An arginine on an exposed strand is the landmark of this site on an RNA-binding protein from Bacillota: the starting 80-residue minibinder paired with its backbone and gathered methionines around it. All structures and outcomes described here were computed, and none was measured in an experiment.

Target sequence: MSRKRVPLNQNECTADFRIGVPFEQNLHLNNMLGCEIDFVIKGLDTKSRSIVASRKDAMLKKRQIFYFDQDSSGQTKIHEDRIVQARVIAVAEKVVRAEIFGVETSILARDLSFDWLGDARERFQVGEHILVRILTIQGDSPETLSIHADVKSVEGNTSKENLKNCRVQGKYAGTVEDIHKGTVFVRLELGVNAIAHSCYDSRTVGKKDKVSFVVTHIDEDRNVAVGIITRIIKQNI

Starting binder: GVLPLTIELPKGLELEISENKDGELFIHIEMKKNDKITERLMKKIMKVMEKAKGEIISGKKVKKLFKKFRKLQKEVEKEQ

Predicted structure:
Amino acid sequence: MSRKRVPLNQNECTADFRIGVPFEQNLHLNNMLGCEIDFVIKGLDTKSRSIVASRKDAMLKKRQIFYFDQDSSGQTKIHEDRIVQARVIAVAEKVVRAEIFGVETSILARDLSFDWLGDARERFQVGEHILVRILTIQGDSPETLSIHADVKSVEGNTSKENLKNCRVQGKYAGTVEDIHKGTVFVRLELGVNAIAHSCYDSRTVGKKDKVSFVVTHIDEDRNVAVGIITRIIKQNI
Amino acid sequence: GVLPLTIELPKGLELEISENKDGELFIHIEMKKNDKITERLMKKIMKVMEKAKGEIISGKKVKKLFKKFRKLQKEVEKEQ
Repeated sequence: MSRKRVPLNQNECTADFRIGVPFEQNLHLNNMLGCEIDFVIKGLDTKSRSIVASRKDAMLKKRQIFYFDQDSSGQTKIHEDRIVQARVIAVAEKVVRAEIFGVETSILARDLSFDWLGDARERFQVGEHILVRILTIQGDSPETLSIHADVKSVEGNTSKENLKNCRVQGKYAGTVEDIHKGTVFVRLELGVNAIAHSCYDSRTVGKKDKVSFVVTHIDEDRNVAVGIITRIIKQNI
Repeated sequence: GVLPLTIELPKGLELEISENKDGELFIHIEMKKNDKITERLMKKIMKVMEKAKGEIISGKKVKKLFKKFRKLQKEVEKEQ
């Protein structure tokens, strides 16, 4: 039996070298402060005890190996929809830059999470390995290669899967995610997206309030539970 | 405007590493001791690095290289 395909792990090509240069002082090294690097030795001279190496050449070789070289069935190791490990090389408030087997790309906040992401620096650290899904691959050669990837689709839309465990007349705790035109959007703690048409608490619900929710029916077309907020557990003031 | 990265190797050797704007790494092996044992170790280390020329050097490979450097140190010391 052939092995099942699993996410491609960075451990196959990761380097243990860490460059302790402050983030803001060197364009390439600063972007990778605290991150492992890969390199290729290009030349050596024993008399001068000198070695020249290249991070760029290592990245180009990784691109060739993982995006272009084919196995006996004509398959590349990385292809669209595959889940792979990425190295986080820089983090800003709304974007993560990641290196994905020799390709550096930006992953915007929308692609990082289904949930609201206030500051990406609270969830991601330079040097961390994360799982990403390859969305698109463009370019005919290692030199022209570019990709688009996300994090959120790796987690899947767990609300759709968790909806199967959601019962009509079930009672669940949840957090108010948004209020729009009288409709209250709730994320139930069992991982289900829900909407409320009414609230039995005398207080006015607010965004980020913790609430108790009773499911009255399941809307399969919208993948949500529909129901009633029965009380506010904790107000977010 | 930063200082080179320095990594200690066995027997008083150091790697000094700097990078230029084009992503080239310049690695220099500094010998803190100028004796025959240290020089022989440095030459053996350079030969190991030459055999790795052209390969991607990453996490596991670096660990294997450092283990090999420690073995070379023991071999050089025994040849005395």

The binder's third strand ran along target residues Arg49 to Ala53. Its first helix covered target Ile41, Leu44 and Ile51, and the following loop made backbone hydrogen bonds to target Phe39 and Ile41.

Trial 1 was L5Y/M49T. Binder Leu5, in the first strand, touched target Ile19, while Met49, in the first helix, lay against target Ile41 and Ile51. The pair was predicted to be tolerated without gain, leaving the start as the running best. Tyr5 added target Gly20, and Thr49 traded the isoleucines for target Leu44.

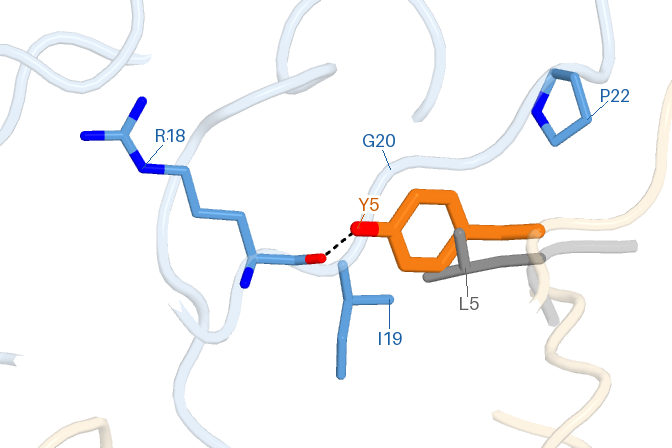
L5Y, with the old side chain gray, the new one orange, and target Arg18, Ile19, Gly20 and Pro22 blue. Each close-up shows one of several predicted models, with close polar atoms joined by dashes; the text counts only contacts that most of the models share.

Trial 2, F26L/G59N, changed a third-strand residue resting on target Val52 and a glycine that opened the second helix, grazing target Thr14 to Asp16. Predicted affinity held level, and neither mutation was kept. Both new residues made only glancing contacts, which suggests the aromatic ring was dispensable.

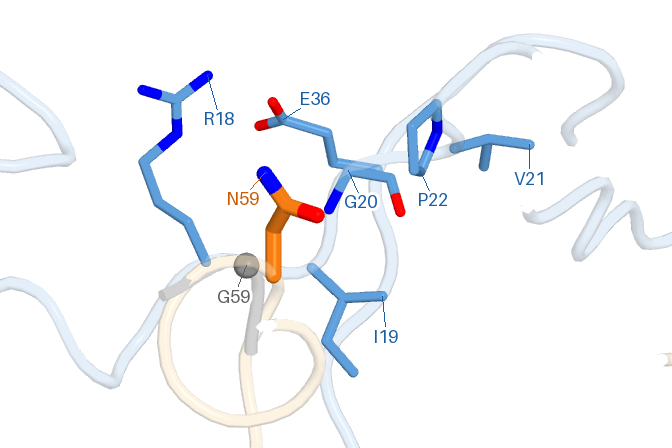
G59N near target Arg18, Ile19 and Glu36, with the old binder overlaid on the new pose.

Trial 3 made L5I alone, at the leucine touching target Ile19. It scored about even with the start and was dropped. Ile5 had no lasting target contact, so that interaction was probably worth little.

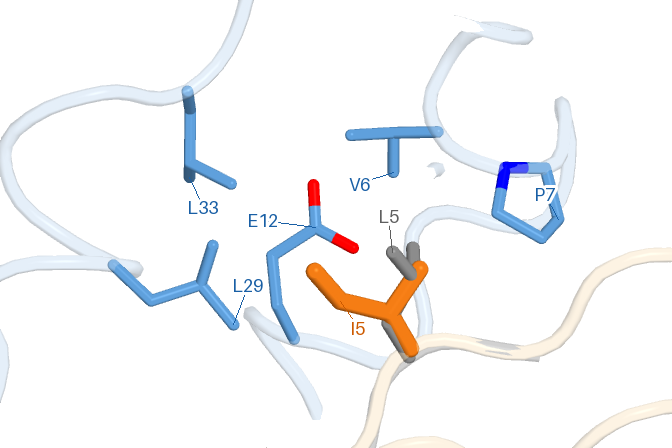
L5I with target Val6, Pro7 and Leu29, the old binder overlaid on the new pose.

Trial 4, E24M/E55Q, replaced binder Glu24, a strand residue brushing target Lys42 and Ala53, and Glu55, a loop residue skimming target Phe39 to Ile41. The calculation was indifferent, and the start stayed. In a shifted pose, Met24 settled on target Ala53 and Ser54 while binder His28 lost its packing against target Arg49, possibly an even exchange.

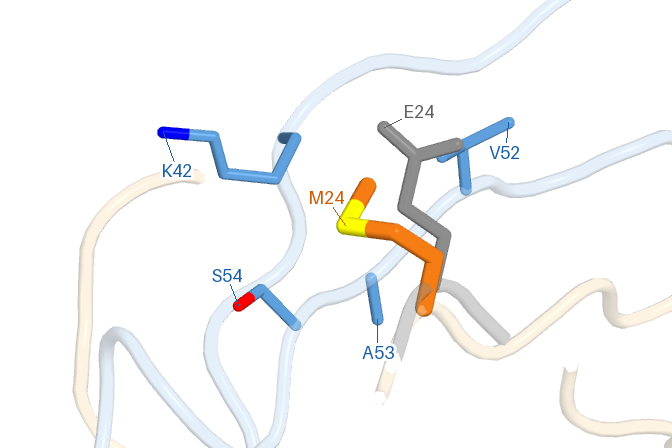
E24M beside target Lys42, Ala53 and Ser54, with the old binder superposed on the new pose.

Trial 5 was E19Y/I57D. Binder Glu19, in the second strand, touched target Leu29 and formed a salt bridge with target Arg55. The binder's loop residue Ile57 sat on target Phe39 and Ile41. Predicted affinity fell sharply, and the pair was discarded. No reliable pose emerged. Placing a carboxylate against hydrophobic side chains is a plausible cause, although the tyrosine may have contributed.

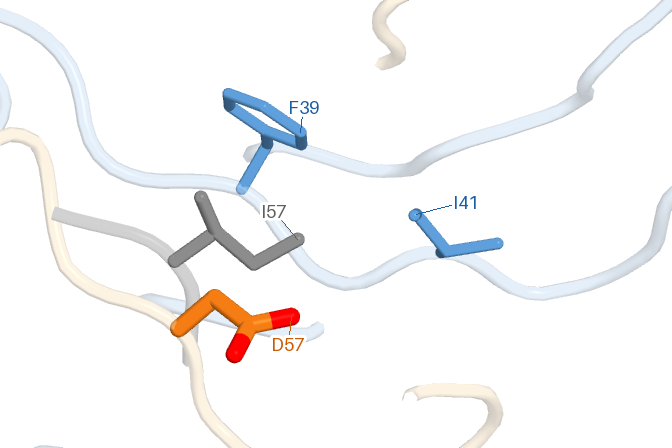
I57D with target Phe39 and Ile41, the variant placed on the earlier design's pose.

Trial 6, E19M, replaced the same salt-bridging glutamate on its own. It scored above the start and became the running best. Met19 lay against target Arg55, the pose shifted, and binder Ile17 reached target Phe17. A flexible, nonpolar side chain may suit the hydrocarbon stem of that arginine, though the repositioning could also explain the gain.

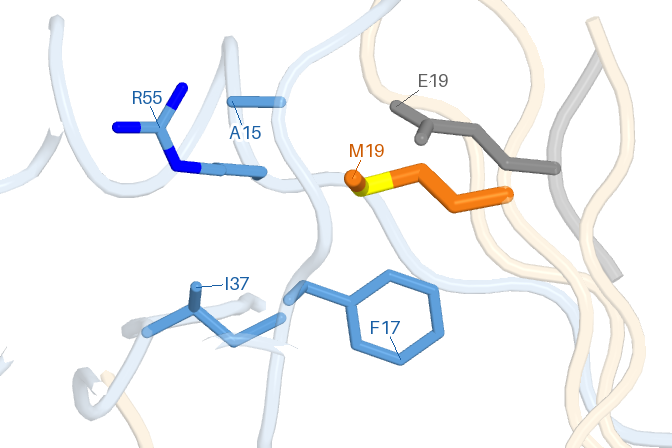
E19M with target Phe17, Ile37 and Arg55, the old binder overlaid on the new pose.

Trial 7 added G59P/F66M in the second helix, where neither old residue now held a consistent target contact. Predicted affinity increased, and both mutations were carried forward. The binder moved, with Pro59 meeting target Glu36 and Met66 remaining unengaged. Proline fits well at the start of a helix and may have stiffened it, but neither mutation was tried alone.

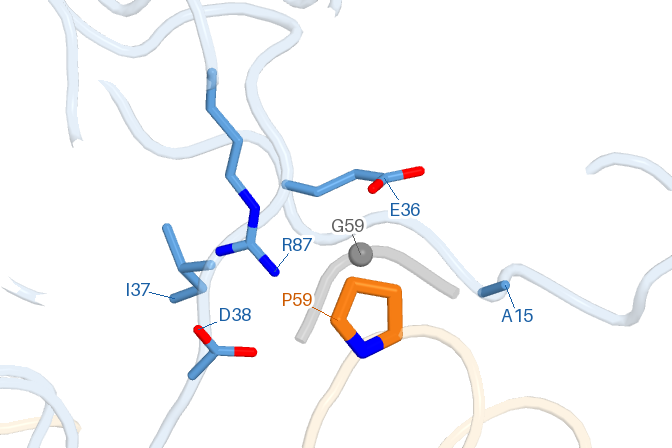
G59P near target Glu36, Ile37 and Asp38.

Trial 8 was G23D/S58T. Binder Gly23, in the third strand, shared a backbone hydrogen bond with target Arg55, and Ser58, in the loop, lightly touched target Asp38. The calculation favored the pair, which joined the running best. In the adjusted pose, Asp23 kept the backbone bond and added packing and a salt bridge to that arginine, despite the like charge of target Glu104 nearby. Thr58 stayed marginal, making the salt bridge the likelier, though unproven, explanation.

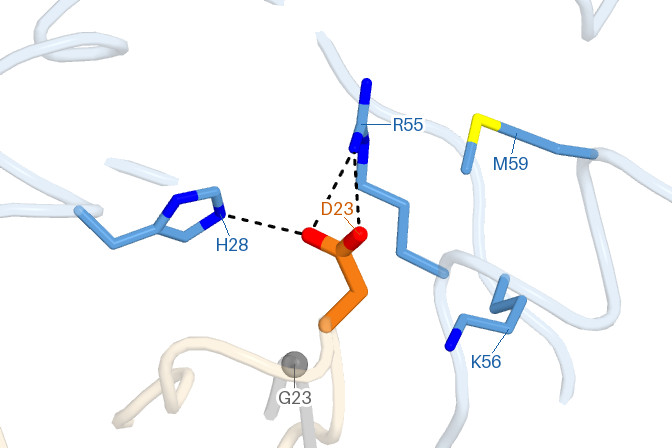
G23D with target Arg55, Lys56 and Met59.

Trial 9 revisited L5I, with binder Leu5 now lacking a regular partner. Predicted affinity was essentially unchanged, so leucine stayed. Ile5 reached target Ile19 as the pose moved, again suggesting that this contact mattered little.

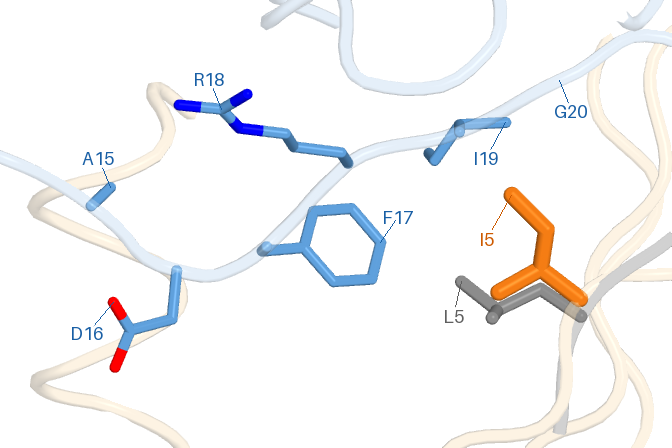
L5I alongside target Phe17, Arg18 and Ile19.

Trial 10, L5R, put a positive charge at the same unengaged position. It was predicted to be tolerated but was not retained. The pose shifted and Arg5 found no stable partner, so its charge probably stayed in solvent.

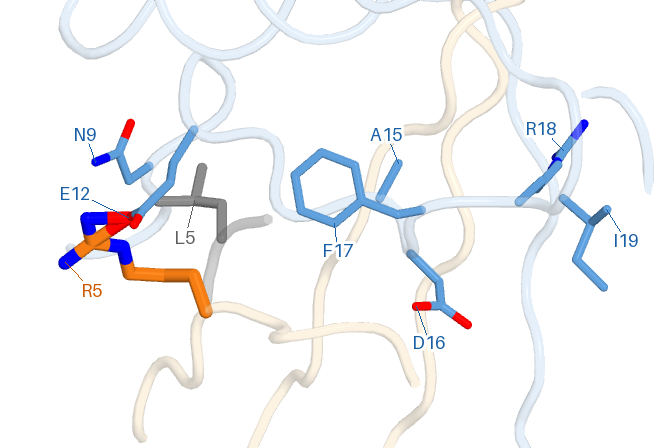
L5R with target Glu12, Asp16 and Ile19.

Trial 11, P59F, replaced the binder proline resting on target Glu36. The variant scored below the running best. Phe59 only grazed that glutamate in an altered pose, although binder Asp23 gained target Lys56. Losing proline's compact fit or its backbone restraint could account for the decline.

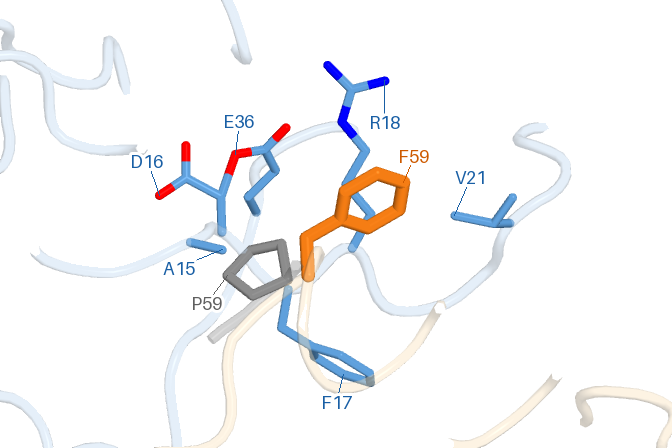
P59F near target Phe17, Val21 and Glu36, with the old binder superposed on the new pose.

Trial 12 was K43M/I57E. Binder Lys43, in the first helix, scarcely reached target Thr46, while Ile57 covered target Phe39 and Ile41. Predicted affinity decreased, and both mutations were dropped. With the pose shifted, Met43 took over target Thr46 from binder Met46. Glu57 kept its backbone bond and packing with target Phe39 but lost target Ile41. As in trial 5, an acid seems ill suited to this hydrophobic patch, though neither trial isolated it.

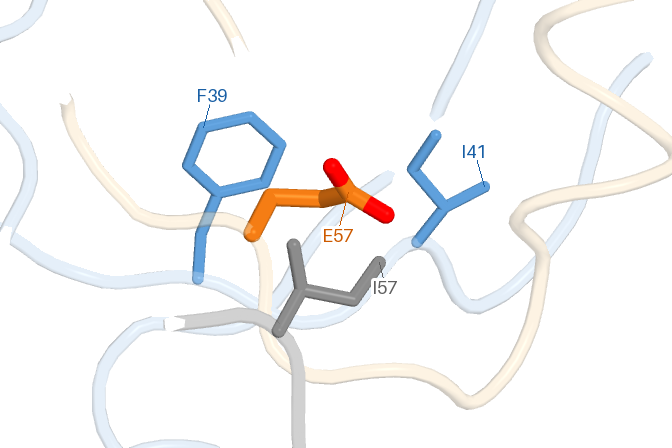
I57E beside target Phe39 and Ile41.

Trial 13, L25V, shortened a third-strand leucine that contacted target Ile37, Phe39, Ala53 and Arg55. It scored level with the running best, which stood. Val25 retained only target Ala53, backbone bond included. Binder Ile27 moved onto target Phe39 in the new pose, perhaps compensating.

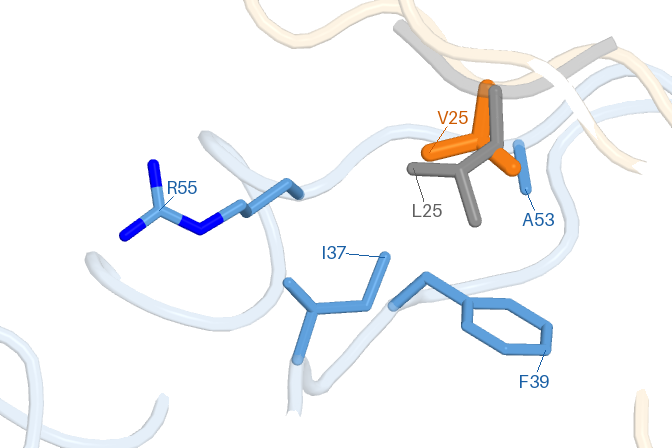
L25V with target Ile37, Phe39, Ala53 and Arg55, the old binder overlaid on the new pose.

Trial 14, M31W/E50V, altered a third-strand methionine lying on target Arg49 and a first-helix glutamate lying on target Leu44. The calculation disfavored the pair. Both new residues kept those partners, but the pose changed and binder Met46 lost target Arg49. The bulky tryptophan may have crowded it out, or valine, a poor helix former, may have unsettled the helix.

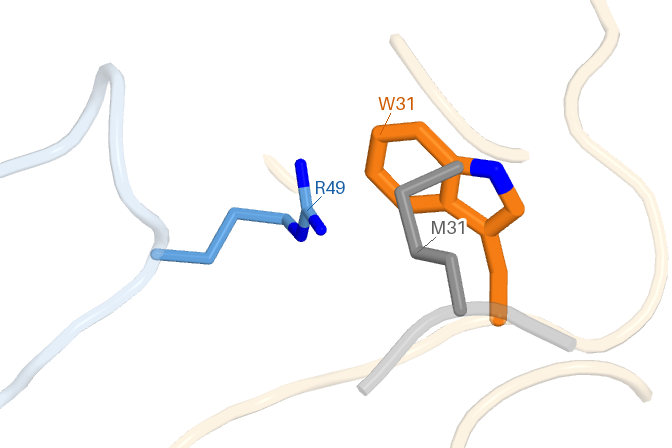
M31W against target Arg49.

Trial 15 was I29K, at a third-strand residue whose backbone was hydrogen-bonded to target Arg49. The mutation was predicted to be severely damaging. Lys29 kept the backbone pairing but lost the additional bond to the arginine. In the shifted pose, binder His28 gave up its bond and packing there and bonded to target Ser50. A positive charge near the arginine, or the loss of a hydrophobic, strand-favoring residue, probably disturbed this end of the pairing.

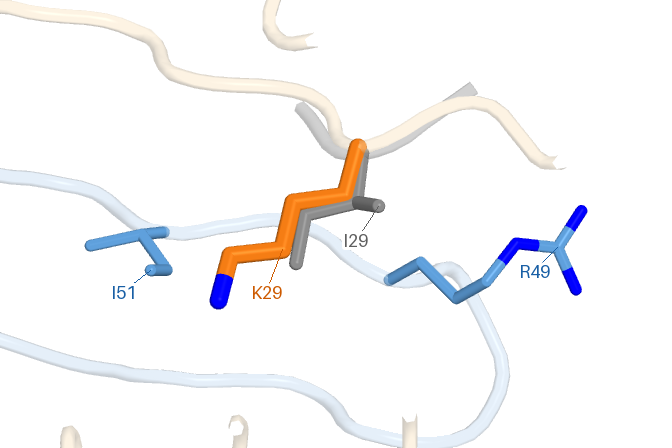
I29K with target Arg49 and Ile51.

Trial 16, I7Y/N20W, introduced aromatics in the binder's first and second strands, where neither old residue had a persistent target contact. Predicted affinity fell, and the running best stayed. The pose moved, but neither new ring engaged the target, so the contacts do not explain the loss.

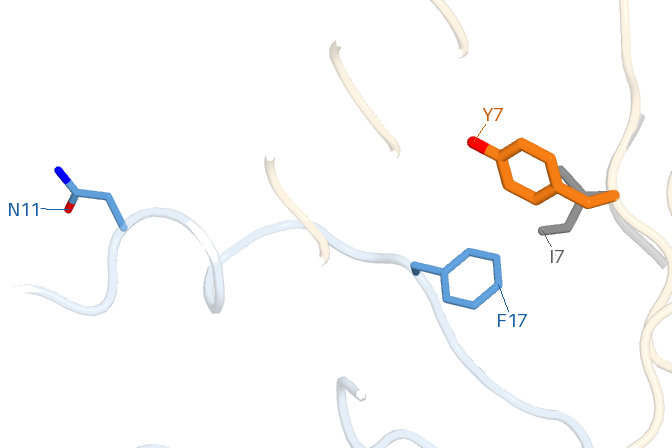
I7Y with target Asn11 and Phe17.

Trial 17, L5A/F26L, trimmed the binder's unengaged Leu5 and the Phe26 that rested on target Val52. Predicted affinity hardly changed, and neither mutation was adopted. In a shifted pose, Ala5 stayed free and Leu26 merely skimmed target Ser50 to Val52, again implying that the ring added little.

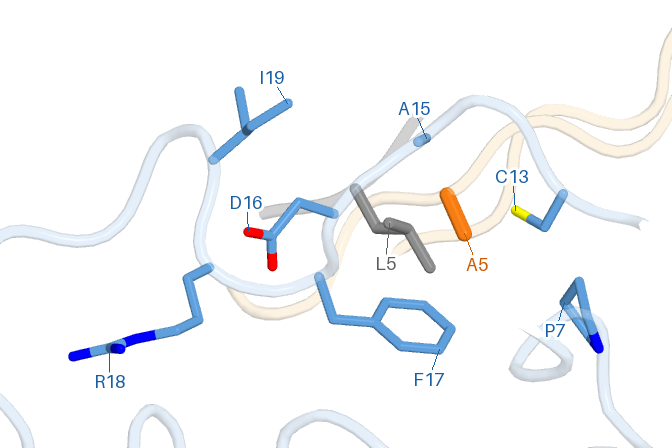
L5A with target Ala15, Phe17 and Ile19.

The best design overall came from trial 8. It carried E19M/G23D/S58T/G59P/F66M and scored far above the start, with a confidently predicted interface.

Final binder: GVLPLTIELPKGLELEISMNKDDELFIHIEMKKNDKITERLMKKIMKVMEKAKGEIITPKKVKKLMKKFRKLQKEVEKEQ

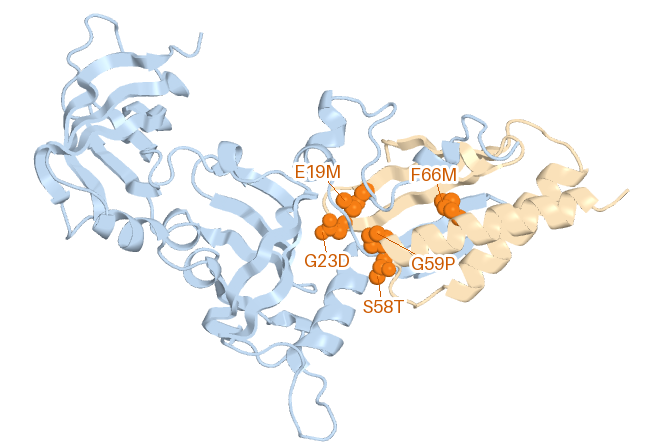
The final complex, with the target pale blue, the binder pale orange and the side chains changed from the start as orange spheres.

The predictions favor a binder that pairs backbone with backbone: binder positions 23, 25, 27 and 29 with target Arg55, Ala53, Ile51 and Arg49, and binder Gly54 and Ile57 with target Ile41 and Phe39. Around that frame, binder methionines 31, 42, 46 and 49 supply flexible, nonpolar cover for the patch formed by target Ile41, Leu44, Thr46, Arg49 and Ile51. Near target Arg55, the preferred arrangement is methionine at binder position 19 with aspartate at 23, and beside target Glu36 it is proline at binder position 59.

Binder position 5 is permissive, and smaller hydrophobic residues are tolerated at 25 and 26. The calculations argue against lysine in place of binder Ile29 and phenylalanine at 59. Less certainly, since these came in paired mutations, they also argue against acids in place of binder Ile57, and against M31W/E50V and I7Y/N20W.